The target is SKP1-like protein from Arachis.

Target sequence: MGSPLKKIMLCSSEKEIFSVEEQVMVQHSVIINNMIEDGSYNHEESKIPLDCVDSKTLKKVIDYCTHHTHHHNDNQEDLEAWDAQFLNVDSNGLYDLLMAANYLEIRNLMDLIYRTIKNMIKGKKIDEIRRILNIKDHGFTPEEEEQNRKEYPHFY

Starting minibinder sequence: MTPEELREVLRELARQLFRRPRRQIRKMEREFERFRGDRTEKERRRFQRRIARLKRRAIRFFQLLRDFLGDDEGWRDDRR

The predicted pose of the binder on its target:
Amino acid sequence: MGSPLKKIMLCSSEKEIFSVEEQVMVQHSVIINNMIEDGSYNHEESKIPLDCVDSKTLKKVIDYCTHHTHHHNDNQEDLEAWDAQFLNVDSNGLYDLLMAANYLEIRNLMDLIYRTIKNMIKGKKIDEIRRILNIKDHGFTPEEEEQNRKEYPHFY
Amino acid sequence: MTPEELREVLRELARQLFRRPRRQIRKMEREFERFRGDRTEKERRRFQRRIARLKRRAIRFFQLLRDFLGDDEGWRDDRR
Repeated sequence: MGSPLKKIMLCSSEKEIFSVEEQVMVQHSVIINNMIEDGSYNHEESKIPLDCVDSKTLKKVIDYCTHHTHHHNDNQEDLEAWDAQFLNVDSNGLYDLLMAANYLEIRNLMDLIYRTIKNMIKGKKIDEIRRILNIKDHGFTPEEEEQNRKEYPHFY
Repeated sequence: MTPEELREVLRELARQLFRRPRRQIRKMEREFERFRGDRTEKERRRFQRRIARLKRRAIRFFQLLRDFLGDDEGWRDDRR
């Protein structure tokens, strides 16, 4: 019988609680690892609020991290096959995963998704790229656009 | 396709994807102001740090999206 596995509590944007192995998250998330190493995580009931990650996406992120923690010794071909199936999602699901991976600073997952998007659009014409990426009107009001230009000029 | 056309598409995508994080940031800012008096100074600082982290990660995300997809060497090689 091995030692009990430590658990941490992750709280989705919908306030759903996910109890996960500490090892799984600290190996992959720079953000979570820093919170634990700095002592800012309090085991007494601390929940790590993931304010921008919904429950569906968080579950997939945990699945990714869990698989890559427990299967790190698999050969490259098997890991690539699993990753390909893991990313068999629509563009919105892919963006949700990318934004979550960025928020949690899970570099392997970010890099995987960027490569996937690049391969999807490589060699395509701009009209097809717009369809592949599901480009739509952003829906900001003129007032919101004005505020965005002031506060977030990097996007303009 | 030109590099400028691709960059404009990626700016459009970045603004499209920013809508949800921006909404969440505004929601948290409103929540902070509504319940300011009910929190200790420590709780207020912790909540403000959560808002700040969300803003920083949102800006970082869109910088990386623009840089990774807009300036990839593979795209440049096709156009040289």

Every structure here, and every verdict on whether an edit helps or hurts binding, is computed rather than measured.

Q: What happens when the binder's second helix takes the edit F62E?

A: The edit is predicted to impair binding severely. Binder F62 rests against the target's F155, and with glutamate there the binder has no reliable placement. Trading an aromatic contact for a charge seems more than the starting interface can absorb, so the starting sequence remains the working design.

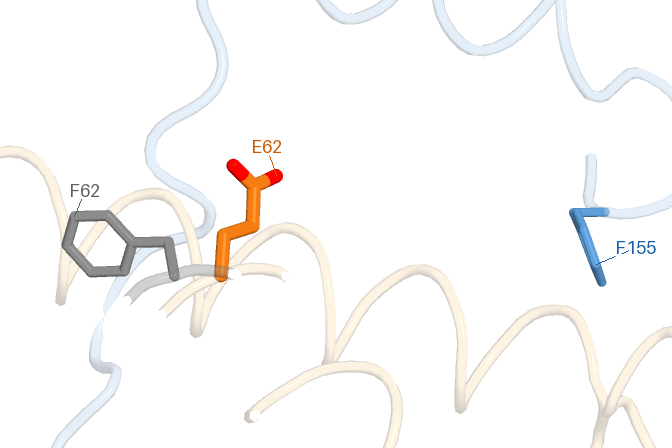
Binder edit F62E beside target F155, with the old side chain in gray, the new one in orange and target residues in blue. Here and below, any dashes link polar atoms that lie close in one sampled model; the text goes by what most predictions agree on, which may be fewer bonds.

Q: What does reversing a charge on the same helix, with R60E, do?

A: Predicted binding is badly impaired, and the edit is dropped. Binder R60 sits near the target's R107, so glutamate might be expected to relieve repulsion. Instead, no convincing complex forms, a result the contacts do not explain.

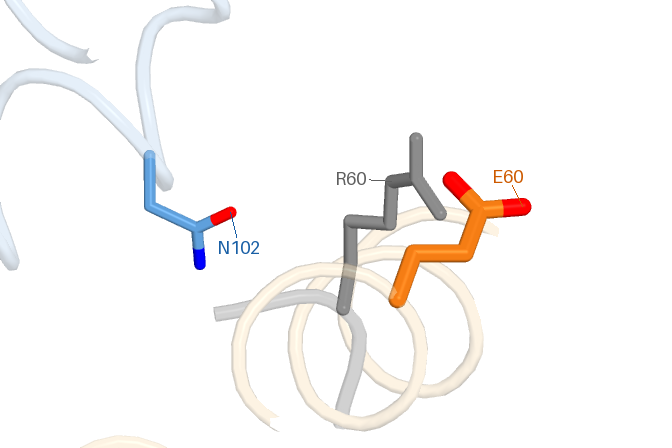
Binder edit R60E with target N102.

Q: How do R19H, F62K and F68I fare together?

A: They are predicted to impair binding sharply, and none is kept. Binder R19 originally hydrogen-bonds to the backbone of target H138 and leans on target F140, while binder F62 and F68 meet target F155 and Y114, respectively. The variant cannot be placed with confidence, and the blame cannot be assigned to any single edit.

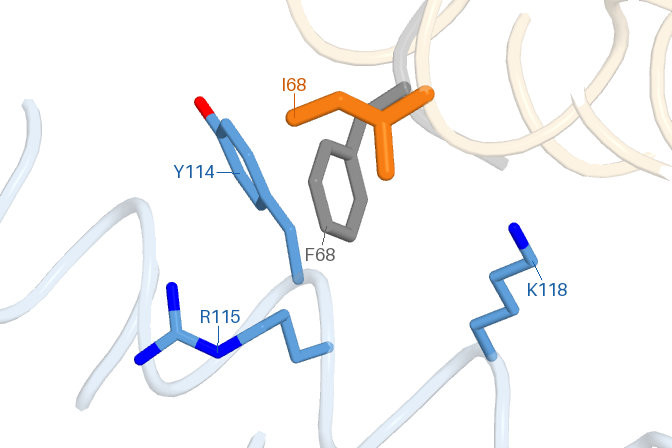
Binder edit F68I with target Y114, R115 and K118.

Q: What about F18L, in the first helix?

A: This step is predicted to improve binding, and F18L enters the working design. The phenylalanine lies against target Y152 and F155, whereas the leucine only grazes target M99 and F140.

Elsewhere, binder E8 gains a salt bridge to target R130, and binder L17 reaches target M99. Binder R15 trades its contacts with target Y156 and the F155 backbone for target F140, and binder V9 leaves target I135. The smaller side chain may let the helix settle differently.

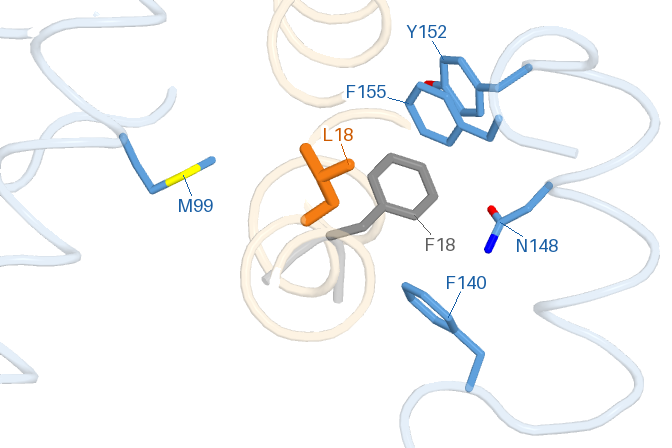
Binder edit F18L among target M99, F140, N148, Y152 and F155.

Q: What comes of E31L, further along that helix?

A: It is predicted to impair binding and is set aside. Neither side chain makes lasting contact with the target, and although binder L69 gains contact with target I117, that does not account for the decline.

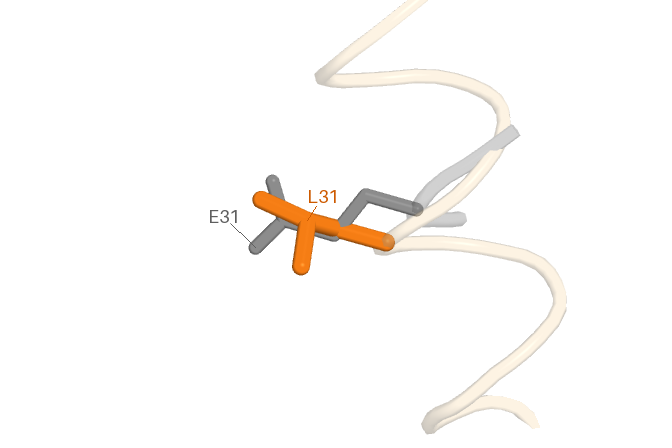
Binder edit E31L, with no target residue close enough to draw.

Q: How does the second helix respond to A58F?

A: Binding is predicted to be impaired, so the alanine stays. Binder A58 only brushes target Y152, while phenylalanine reaches target M99. Some first-helix contacts with target I135 and F155 appear, but salt bridges from binder E8 and R46 to target R130 and E45 disappear. The added bulk may force an adjustment that costs more than it returns.

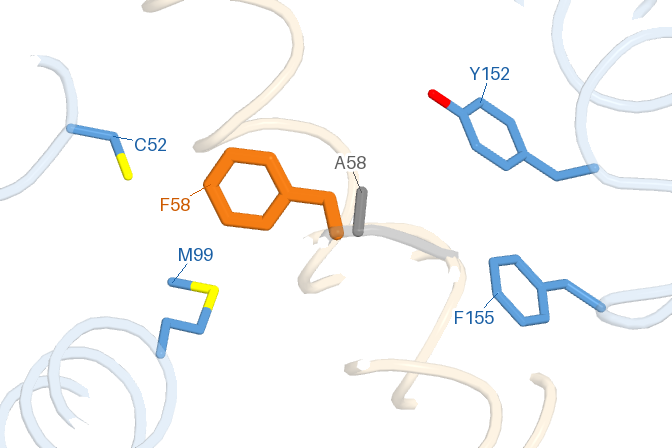
Binder edit A58F with target C52, M99, Y152 and F155.

Q: What is the effect of Q16W, in the first helix?

A: A large impairment of binding is predicted, and the edit is discarded. Binder Q16 hydrogen-bonds to the backbone of target N134 and K136. Tryptophan instead lies against target Y95, L133 and I135, and the binder shifts, with its M1 and E5 losing hold of target I126. Extra hydrophobic surface appears to be a poor substitute for well-placed hydrogen bonds.

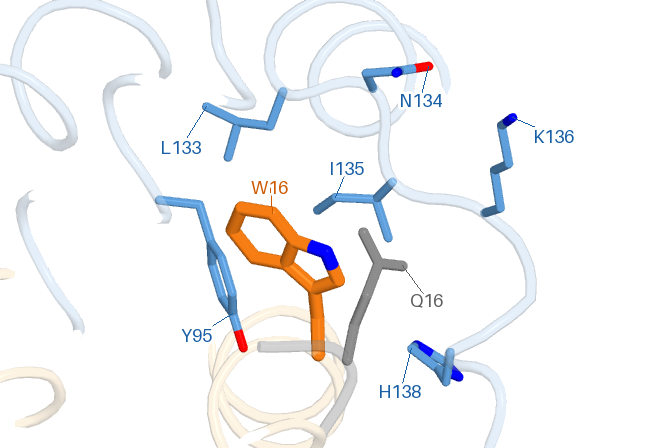
Binder edit Q16W with target Y95, L133, N134, I135, K136 and H138.

Q: What happens when R11K, L54V and F62E arrive in one step?

A: The combination is predicted to improve binding, and all three join the working design. Binder K11 touches target F155, where arginine had no steady partner. Binder V54 keeps the leucine's contact with target C52 but gives up target Y103. Binder E62 lies against target Y152 as well as F155.

Binder A14 and R15 also gain contacts with target F155, while the salt bridge from binder E8 to target R130 is among the losses. Closer enclosure of that aromatic ring may explain the gain, though no edit can claim it alone. F62E is very damaging in the starting design, so its effect seems to depend on the surrounding sequence.

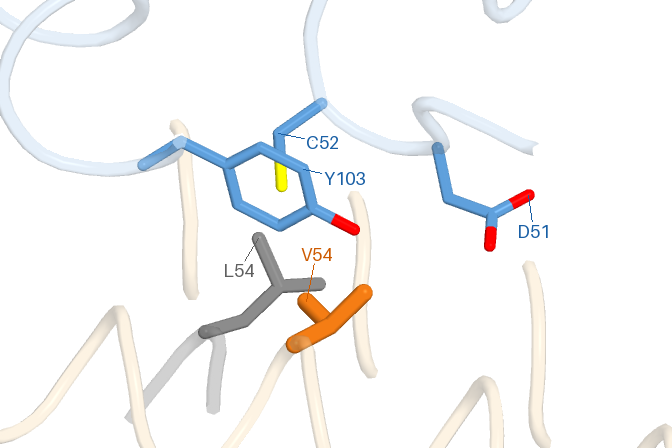
Binder edit L54V with target D51, C52 and Y103.

Q: Where do Q24L, K27L and I59E lead?

A: Together they are predicted to impair binding greatly, and the working design is unchanged. Binder Q24 sits against target D51 and C52 and hydrogen-bonds to the D51 backbone, which a leucine side chain cannot do. Binder K27 and I59 have no stable target contacts. Losing the hydrogen bond is a plausible cause, but the edits are not separated and the variant has no dependable pose.

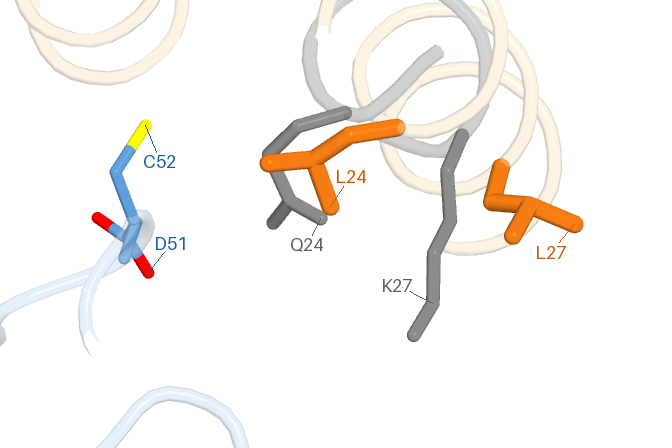
Binder edits Q24L and K27L, laid onto the earlier design's pose, with target D51 and C52.

Q: What does A58G do?

A: Predicted binding is heavily impaired, and alanine is again retained. Binder A58 now has no steady target contact, yet glycine leaves the binder without a credible position. Glycine tends to destabilize helices, so this result and A58F together suggest a site suited to a small, helix-favoring residue.

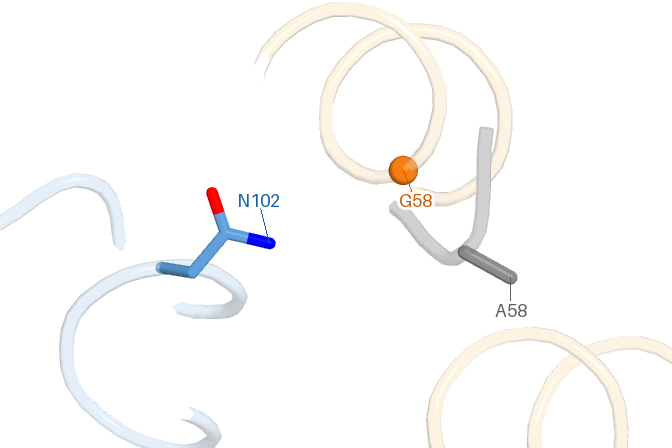
Binder edit A58G with target N102.

Q: How does E43Q, in the second helix, compare?

A: It is predicted to leave binding essentially unchanged and is not carried forward. Neither glutamate nor glutamine engages the target consistently, which fits a position where charge matters little.

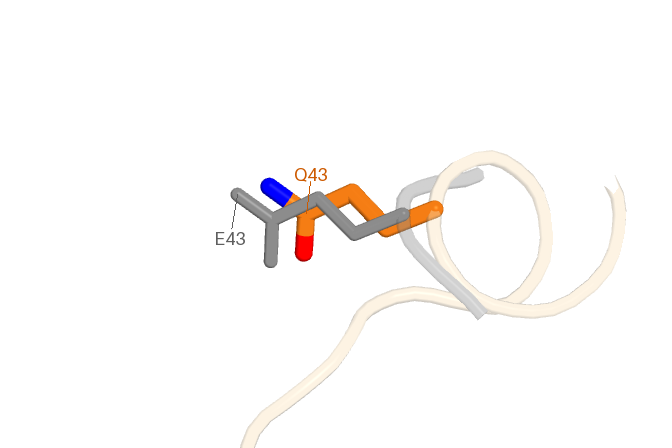
Binder edit E43Q, with no target residue near enough to show.

Q: What follows from combining L6F, Q16Y and R66E?

A: The set is predicted to impair binding severely and is left behind. Binder L6 lightly touches target I121, I126 and I129. Binder Q16 hydrogen-bonds to the backbone of target K136, and binder R66 hydrogen-bonds to target H154 while resting on target F155. With no trustworthy complex for the variant, this step cannot show which change matters.

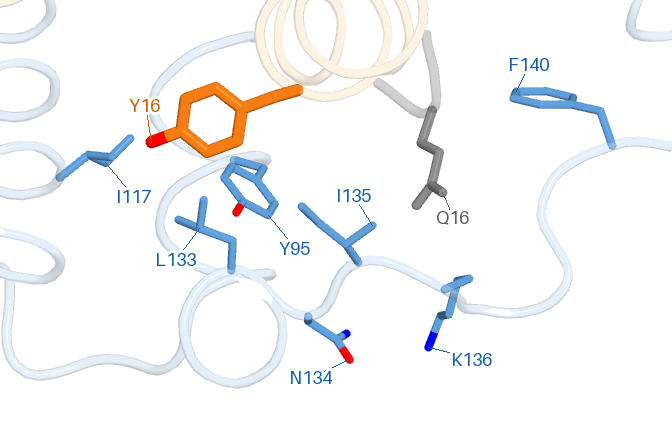
Binder edit Q16Y, laid onto the earlier design's pose, with target residues including Y95, I135, K136 and F140.

Q: And Q16Y on its own?

A: It too is predicted to impair binding sharply, so glutamine stays. Binder Q16 fits against target K136 and F140 as it makes its backbone hydrogen bond, whereas the tyrosine variant finds no reliable placement. As with tryptophan, a bulky ring probably cannot reproduce the slender amide's geometry.

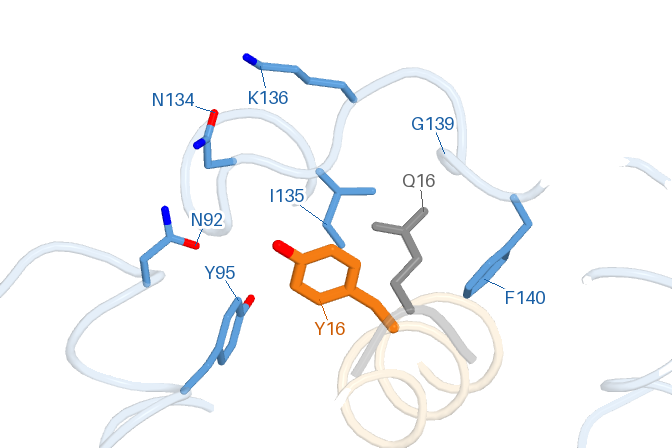
Binder edit Q16Y with target residues including N134, I135, K136 and F140.

Q: What does R60E do in the current working design?

A: This time predicted binding is about the same, and the edit is not adopted. Arginine and glutamate both just skim target N102. The contrast with the starting design suggests that tolerance here depends on the rest of the binder, though these contacts do not show how.

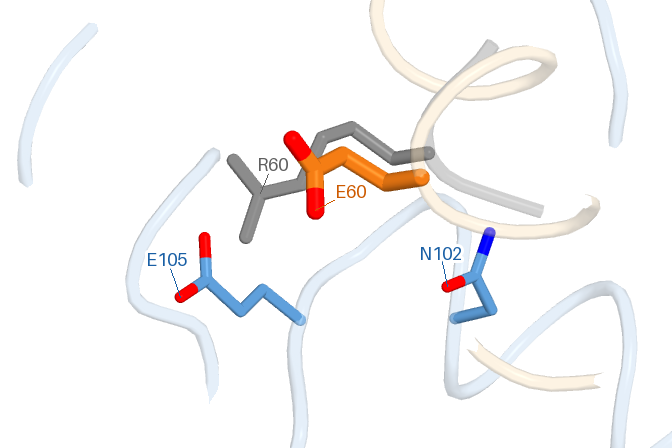
Binder edit R60E with target N102 and E105.

Q: How do L6F, K55R and R66E perform as a group?

A: Binding is predicted to be greatly impaired, and none of them is kept. Binder L6 sits at the edge of the target's I121, I126 and I129, binder K55 has no regular partner, and binder R66 holds target H154 and F155. The variant has no convincing bound arrangement. Crowding by phenylalanine or loss of the arginine's contacts could be responsible, but neither edit is tested alone.

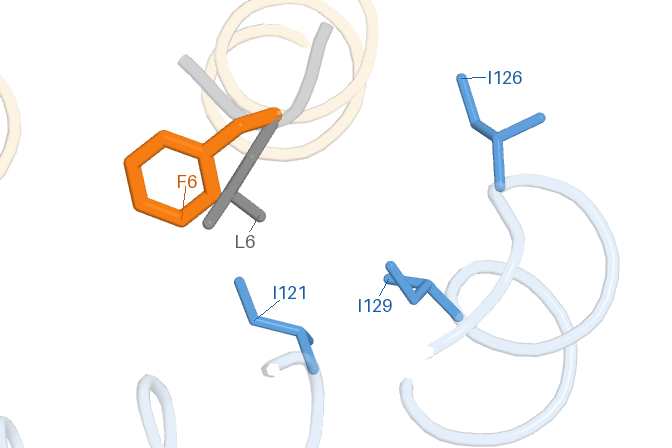
Binder edit L6F with target I121, I126 and I129.

Q: What is the result of R50Q, in the second helix?

A: The edit is predicted to impair binding, so arginine remains. Binder R50 lies on target P49 and forms a salt bridge with target D51. Glutamine hardly reaches that aspartate, and binder R57 also loses contact with target I31. Both length and positive charge probably matter here.

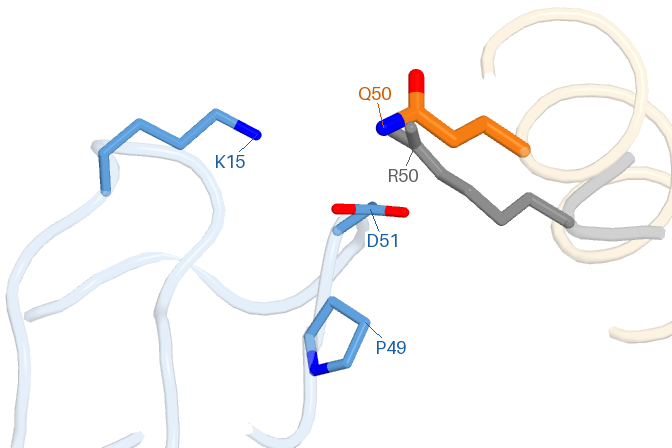
Binder edit R50Q with target K15, P49 and D51.

The best design overall carries R11K, F18L, L54V and F62E. It is predicted to bind better than the starting design, with a confidently modelled interface.

Final sequence: MTPEELREVLKELARQLLRRPRRQIRKMEREFERFRGDRTEKERRRFQRRIARVKRRAIRFEQLLRDFLGDDEGWRDDRR

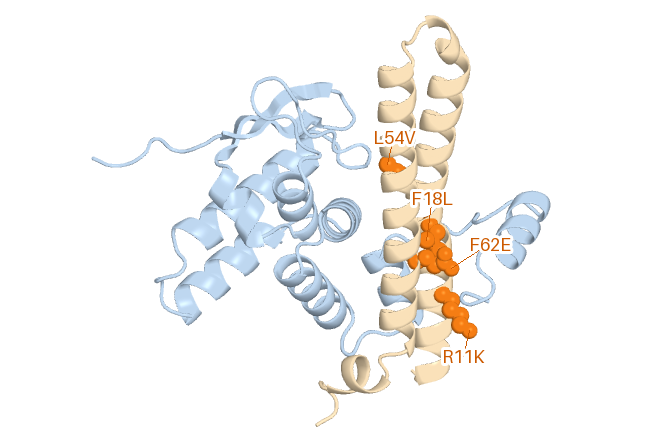
The whole final complex, with the target in pale blue, the binder in pale orange and the side chains that differ from the start as orange spheres.

The predictions favor a binder that surrounds the target's Y152 and F155. Binder L18 and E62 touch both rings in the final design, and binder K11, A14, R15, L65, R66 and L69 gather around target F155. Leucine is preferred to phenylalanine at binder position 18, while K11, V54 and E62 are supported only as a set. Hydrophobic contacts also run from binder L13 and L17 to target Y95, and from binder F61 to target L98 and M99, although no step tests them.

Among the binder's polar positions, the predictions favor glutamine at 16 to hydrogen-bond with the target backbone and a long, positive side chain at 50 to pair with target D51. Binder R19, Q24 and R66 also look worth keeping, on the weaker evidence of grouped edits. The changes to avoid are large aromatics at 16, glycine or phenylalanine at 58, leucine at 31 and glutamine at 50. Glutamate at binder position 60 or 62 calls for care, because its predicted effect depends on the design that receives it.